Biochemist: An aspartate on a helix of our target, a DUF3658 domain-containing protein, sits where the CDR2 and CDR3 loops of a nanobody binder meet. Numbering runs sequentially along each chain, not by an antibody scheme.

The target: MIEEELQTIYKYSQENKQILSDIERKHFEKEWLDLSNNFGTLRIWENGEIKVVAENYYDDFIIEKAKKLIGKKKGFLMCARLVGEVYGHILQYIGDSFLEYRVRKLIEKGIFEYKGSLEAMRYYSIKFK

The starting binder: EVQLLESGGGLVQAGDSLRLSCAASGRTFDITTVGWFRQAPGKEREFVAAIRWISGNTYYADSVKGRFTISRDNAKNTVYLQMNSLKPEDTAIYYCAAELEYHLPIPIRPSEYDYWGQGTQVTVSS

A model of the two together, with the target as the first chain:
Amino acid sequence: MIEEELQTIYKYSQENKQILSDIERKHFEKEWLDLSNNFGTLRIWENGEIKVVAENYYDDFIIEKAKKLIGKKKGFLMCARLVGEVYGHILQYIGDSFLEYRVRKLIEKGIFEYKGSLEAMRYYSIKFK
Amino acid sequence: EVQLLESGGGLVQAGDSLRLSCAASGRTFDITTVGWFRQAPGKEREFVAAIRWISGNTYYADSVKGRFTISRDNAKNTVYLQMNSLKPEDTAIYYCAAELEYHLPIPIRPSEYDYWGQGTQVTVSS
């Protein structure tokens, strides 16, 4: 029931991205995040079907967006800016909190280092280590 | 603008191991993925393995899983292909290739890669 509803919303979203209301989008994001957090996996749409992938599936996308935003200057980039850029370019309903969770994992892996407070994404910045 | 130089090919016996290297230079900051492909006589280039430049995540063709390992040395801008338990059917020219434009899923088609090395011959005799 919940998975069928999510699958229908994801399929509809893929075909008609700008049609979903803000309320539907928020509901869909909440349900998707709840399912993902319970299993350490992520559900995405691919070729009209729900596909289960590892939770790090978008880690390389996050890294590549960080590369584009930071460039060769090797400066710090606010986490909220990075998360917003990734969120705006993903065709999936994946929420801000999940994306920040992955940024924190990339810090743990030594791909990023940070400055500021990990309290919230607006309080710290990252750069490549 | 990216230069790729393969090395490490040669003639070996079935069951032997061989390590290929792919040294990258030029616009290495912009590389997103490095892949290995191979081409046997009379056949098209086929995907062997790929590695994401920064994360180190790896991907393999079914025919080489468990025998081949792709890896990267960040300090040397070099990608390696460790080939164990080699078989005569692994005989081919091996090419490394680099992608600059990030795509999902991992690119497995030669047309998805922007820069190519000249290739190194691997020959496995029975």

Structural biologist: Every structure and binding effect here comes from computation, not experiment. That aspartate is target Asp60. The binder's CDR1 lies by target Lys67, and CDR3 reaches target Tyr57 and Tyr58. Each design is built on the best so far, the template.

Biochemist: After R52L/I54V/L104V, is the binder predicted to bind more or less avidly?

Structural biologist: Binder Arg52 rests on target Asp60, Ile54 on target Ile63, Lys67 and Phe128, and Leu104 on those tyrosines. Far less avidly, the prediction says. No reliable pose emerges, so no single substitution can be blamed.

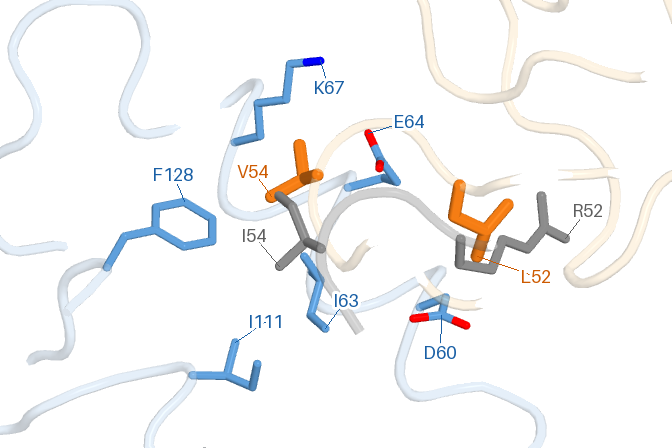
I54V and R52L near target Asp60, Ile63 and Phe128, with old side chains gray, new ones orange and target residues blue. Each close-up shows one of several predicted models, with close polar atoms joined by dashes; the discussion ignores those that don't recur across predictions.

Biochemist: Binder Pro105 only grazes target Glu46. Would a P105E design be expected to lose grip?

Structural biologist: No, its predicted grip tightens, and it becomes the template. Glu105 forms a salt bridge with target Lys51 and a hydrogen bond to target Tyr57, which probably outweigh the like charge of nearby Glu46.

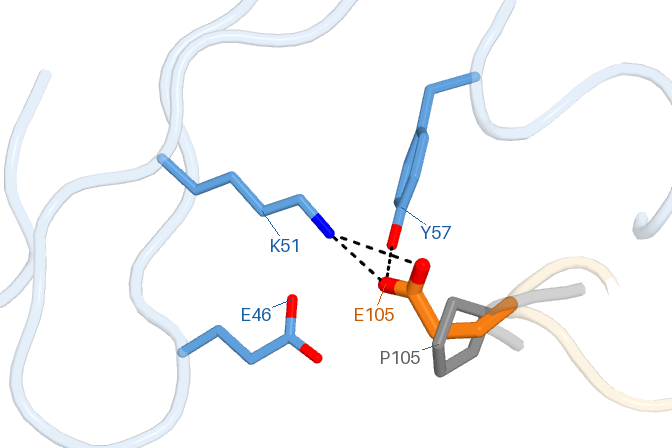
P105E with target Glu46, Lys51 and Tyr57.

Biochemist: How should F29Q rank against the template?

Structural biologist: Binder Phe29 lies against target Lys67, Gly71 and Lys72, with a backbone hydrogen bond to Lys67. The design ranks lower in predicted binding. Gln29 merely brushes Lys67, and binder Ile31 loses its backbone bond there, despite new CDR2 hydrogen bonds elsewhere. A ring probably covers the lysines' hydrocarbon stems better than an amide.

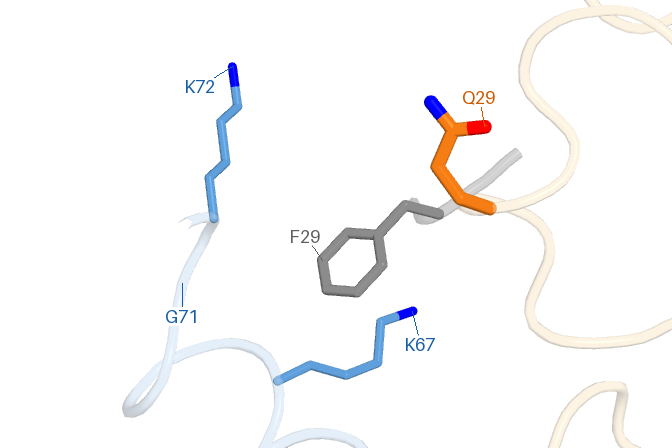
F29Q with target Lys67, Gly71 and Lys72.

Biochemist: Binder Ser55 hydrogen-bonds to target Asp60, and Leu104 meets the target tyrosines. How does S55R/L104F compare in computed affinity?

Structural biologist: It is predicted to fall far short of the template, with no dependable pose. Arginine may crowd Asp60, but neither substitution is isolated.

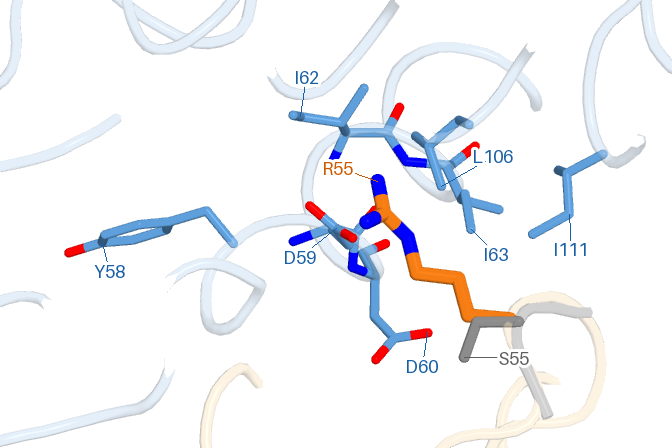
S55R laid onto the template's pose, near target Asp59, Asp60 and Ile63.

Biochemist: Binder Thr32 sits against target Glu64. What happens to modelled binding with T32I?

Structural biologist: It is expected to go down. Ile32 only skims target Lys67, while binder Ile31 loses its backbone bond and Phe29 leaves target Gly71. The larger side chain may displace CDR1.

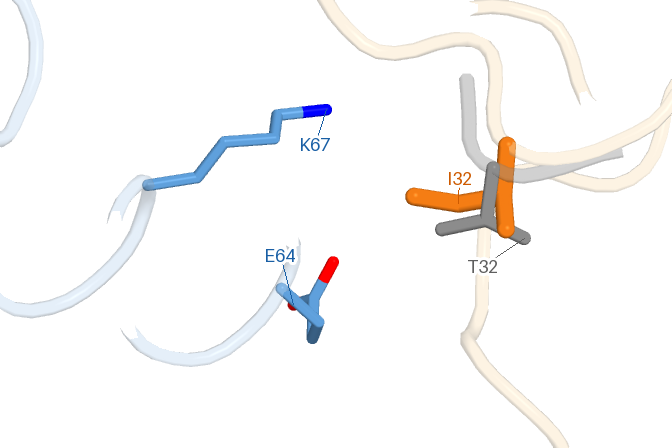
T32I with target Glu64 and Lys67.

Biochemist: Weaker or stronger in the prediction: the binder with T32I/I54Q/Y102R?

Structural biologist: Binder Thr32 meets target Glu64, and Ile54 the patch around target Ile63. Binder Tyr102 covers target Asp60, Phe61 and Glu64, hydrogen-bonding to Phe61's backbone. Far weaker, as modelled, and without a trustworthy pose to explain why.

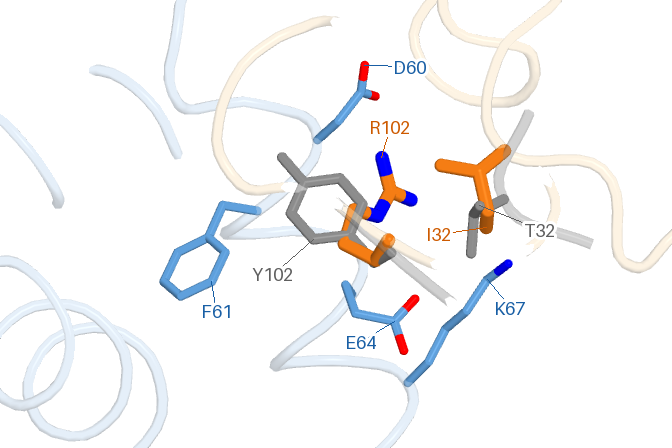
Y102R and T32I with target Asp60, Phe61, Glu64 and Lys67.

Biochemist: After Y102W alone, replacing that tyrosine over target Phe61, is computed binding more or less avid?

Structural biologist: Less avid, by the prediction. Trp102 touches the same residues but lacks the hydrogen bond. Its bulky, rigid ring may fit this stretch of helix less well.

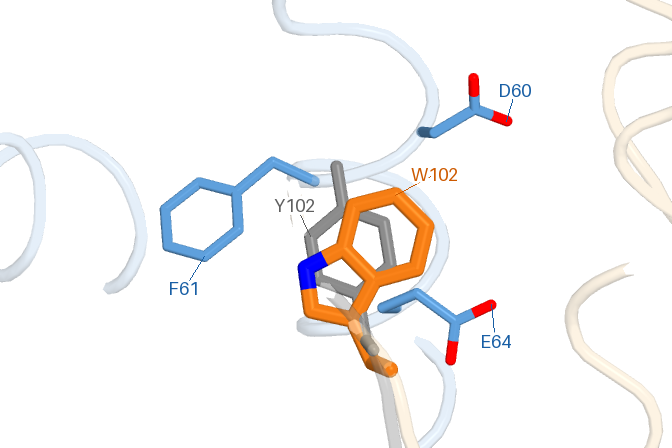
Y102W with target Asp60, Phe61 and Glu64.

Biochemist: F29W/I54K/Y102V changes residues lying on target Lys72, Ile63 and Phe61, respectively. Is it predicted to lose grip?

Structural biologist: Yes, its computed grip loosens greatly, and its placement is uncertain. Lysine may suit the hydrophobic patch poorly, or valine may lack reach, but the effects cannot be separated.

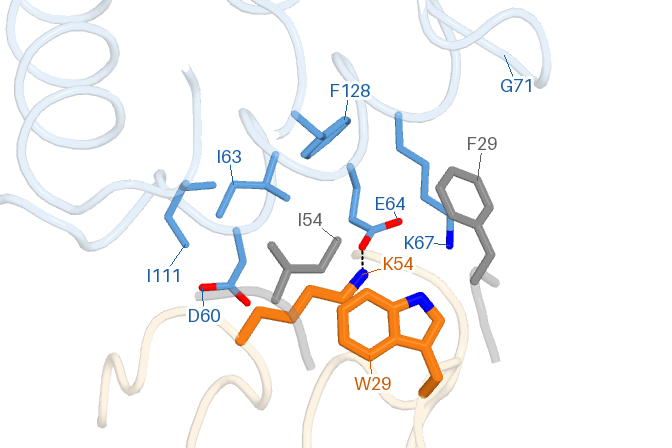
I54K and F29W with target Ile63, Lys67 and Phe128.

Biochemist: Where should I31P/Y102T/L104F rank?

Structural biologist: Binder Ile31 bonds through its backbone to target Lys67, while Tyr102 and Leu104 cover the target's aromatic residues. Far below the template in predicted binding. No clear pose results. Proline could distort CDR1, though either CDR3 substitution could also be responsible.

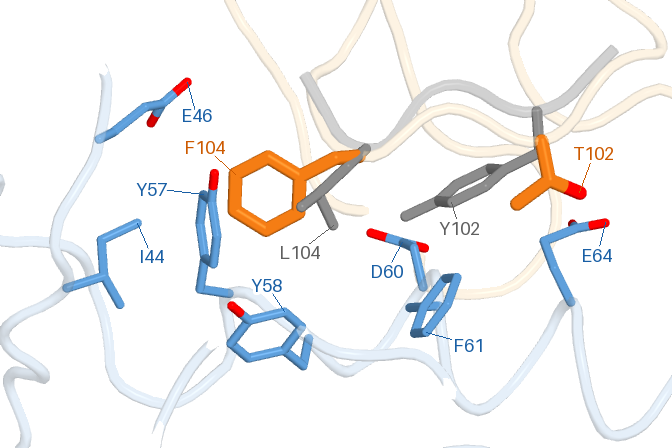
Y102T and L104F laid onto the template's pose, near target Tyr57, Tyr58 and Phe61.

Biochemist: I would like to know how D30G/S55L/N57K compares in modelled affinity.

Structural biologist: Binder Asp30 grazes target Lys67 and Lys72, while Ser55 and Asn57 hydrogen-bond to target Asp60. Its predicted affinity falls far short. Removing Asp60's partners is a plausible cause, but there is no reliable pose to check.

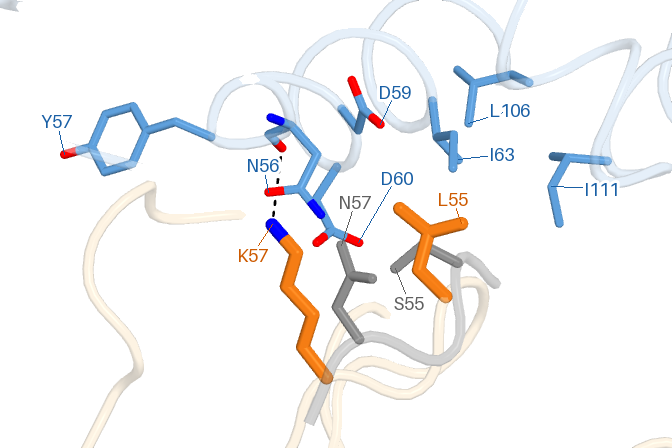
S55L and N57K with target Asn56, Asp59 and Asp60.

Biochemist: What is expected to happen to binding with F29W/N57Y/Y59N?

Structural biologist: Binder Phe29 lies on the target lysines, Asn57 bonds to target Asp60, and Tyr59 hardly reaches that aspartate. Predicted binding goes up, making this the template. Trp29 keeps the backbone bond and adds target Lys74 and Phe128. Binder Tyr57 lies against target Asn56, Asp59 and Lys109, hydrogen-bonding to Asp59, while binder Asn59 makes no lasting contact. The larger rings probably help by covering more surface, though neither earns separate credit.

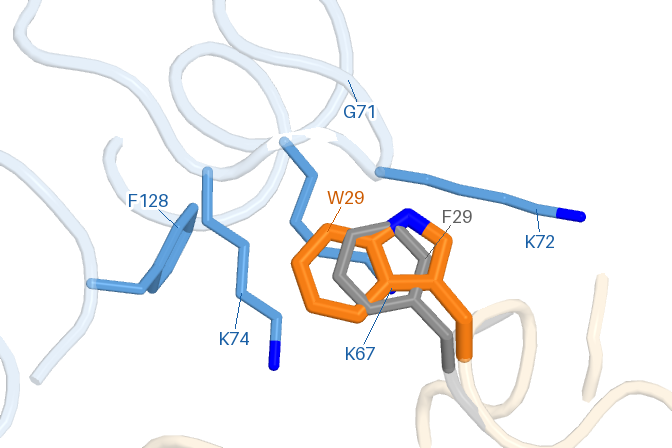
F29W with target Lys67, Lys72, Lys74 and Phe128.

Biochemist: Binder Tyr102 still covers target Phe61, and Leu104 the target tyrosines. Is computed binding weaker or stronger with Y102H/L104E?

Structural biologist: Much weaker in the prediction, with no settled pose. Putting more polar side chains against that aromatic surface may be costly.

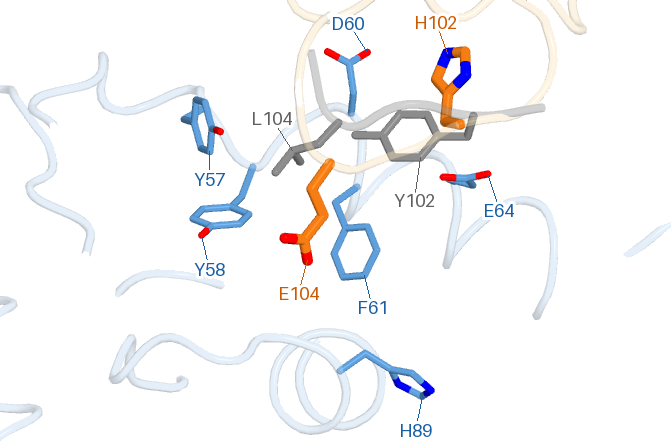
Y102H and L104E with target Tyr57, Tyr58 and Phe61.

Biochemist: After T32V/Y102M, is the binder expected to bind more or less avidly?

Structural biologist: Binder Thr32 now only brushes target Glu64 and Lys67, while Tyr102 retains its packing and its bond to target Phe61. More avidly, as computed, so this becomes the template. Val32 rests on Glu64, Met102 covers target Asp60, Phe61 and Glu64, and binder Leu104 gains Phe61. Snugger nonpolar packing may outweigh the hydrogen bonds lost at binder positions 102 and 105, but the gain belongs to the pair.

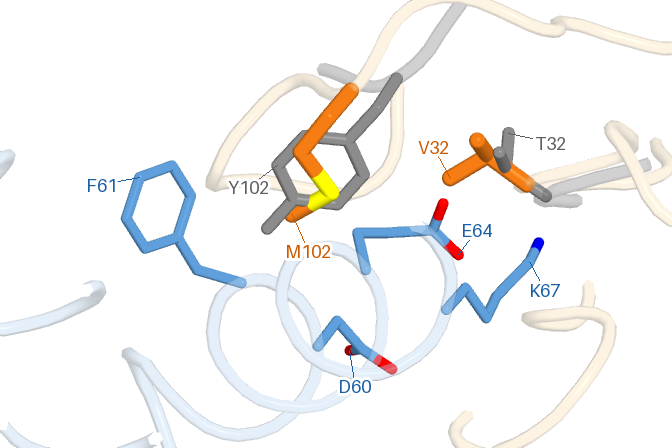
Y102M and T32V with target Asp60, Phe61 and Glu64.

Biochemist: Binder Asp30 just skims target Lys67. Would D30E be expected to lose grip?

Structural biologist: No, its predicted grip stays about the same, and the template keeps aspartate. Glu30 also only skims Lys67, so the extra length apparently adds little.

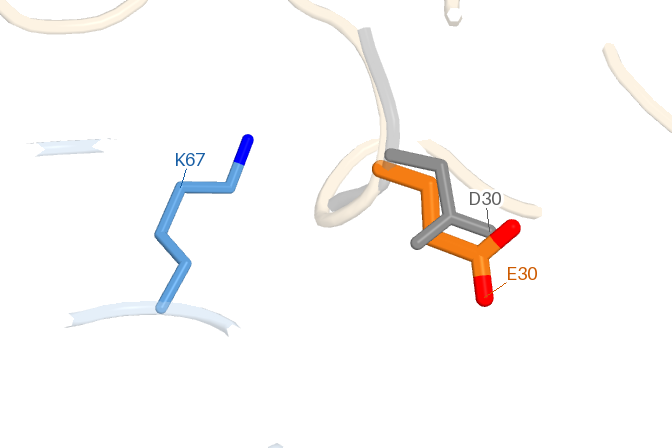
D30E with target Lys67.

Biochemist: How should W29F/Y57S/L104R rank?

Structural biologist: Binder Trp29 spans target Lys67, Gly71, Lys72 and Phe128, binder Tyr57 bonds to target Asp59, and binder Leu104 meets target Tyr57, Tyr58 and Phe61. Far below the template in modelled binding. Phe29 misses Phe128, Ser57 only grazes target Asp60, and Arg104 keeps the tyrosines but loses Phe61. These packing losses probably add up.

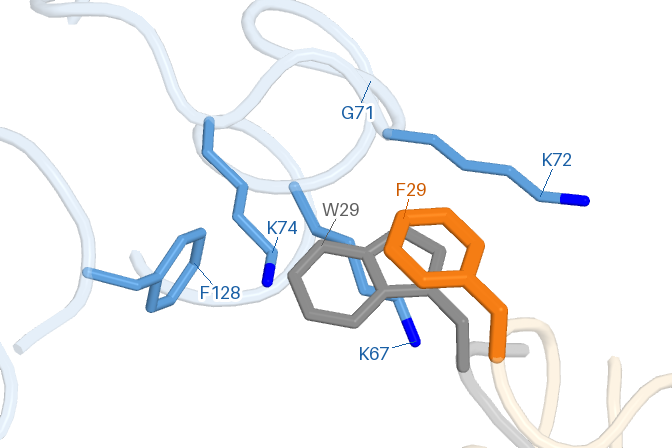
W29F with target Lys67, Lys72 and Phe128.

Biochemist: How does Y57D/E105P compare in computed affinity?

Structural biologist: Binder Tyr57 covers target Asn56, Asp59 and Lys109, while Glu105 pairs with target Lys51 and leans on target Tyr57. The design is predicted to fall far short. Binder Asp57 sits near the like charge of target Asp60, Pro105 has no salt bridge, and binder Val32 and Met102 lose some packing. Repulsion and lost contacts probably both contribute.

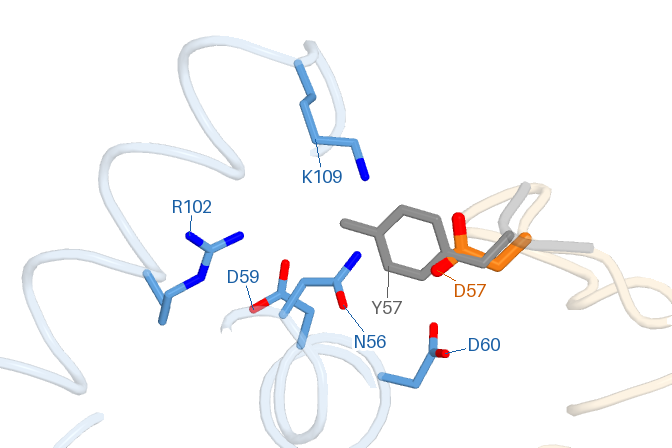
Y57D with target Asn56, Asp59, Asp60 and Lys109.

Biochemist: Which design is best overall?

Structural biologist: The one carrying F29W/T32V/N57Y/Y59N/Y102M/P105E. It is predicted to bind far better than the start, with a confidently modelled interface.

Its sequence: EVQLLESGGGLVQAGDSLRLSCAASGRTWDIVTVGWFRQAPGKEREFVAAIRWISGYTNYADSVKGRFTISRDNAKNTVYLQMNSLKPEDTAIYYCAAELEMHLEIPIRPSEYDYWGQGTQVTVSS

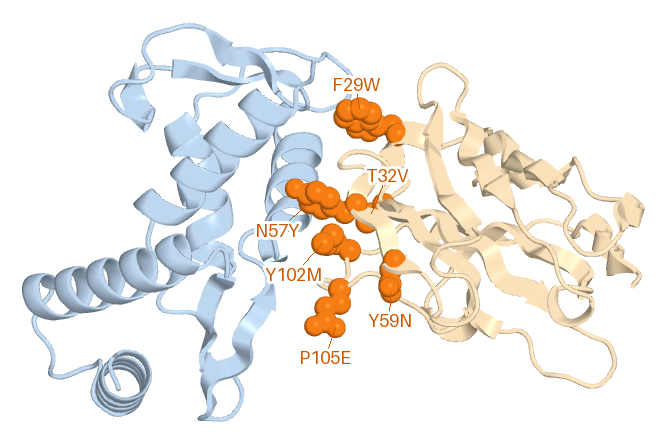
The final complex, with the target pale blue, the binder pale orange and side chains that differ from the start as orange spheres.

Biochemist: What does this target want from a binder?

Structural biologist: In CDR1, the predictions favor a large aromatic at position 29 against target Lys67, Lys72 and Phe128, backbone bonds from positions 29 and 31 to Lys67, and a compact residue at 32 against target Glu64.

In CDR2, they favor keeping Arg52 and Ser55 as salt-bridge and hydrogen-bond partners for target Asp60, with hydrophobic Ile54 on target Ile63 and a tyrosine at 57 reaching target Asp59. In CDR3, they favor flexible, nonpolar Met102 and Leu104 over the target's aromatic residues, and Glu105 opposite target Lys51.

They disfavor glutamine at binder position 29, isoleucine at 32 and tryptophan at 102. Charges at 54 or 104, bulk at 55 and an acid at 57 also look risky, though that evidence comes only from combined substitutions.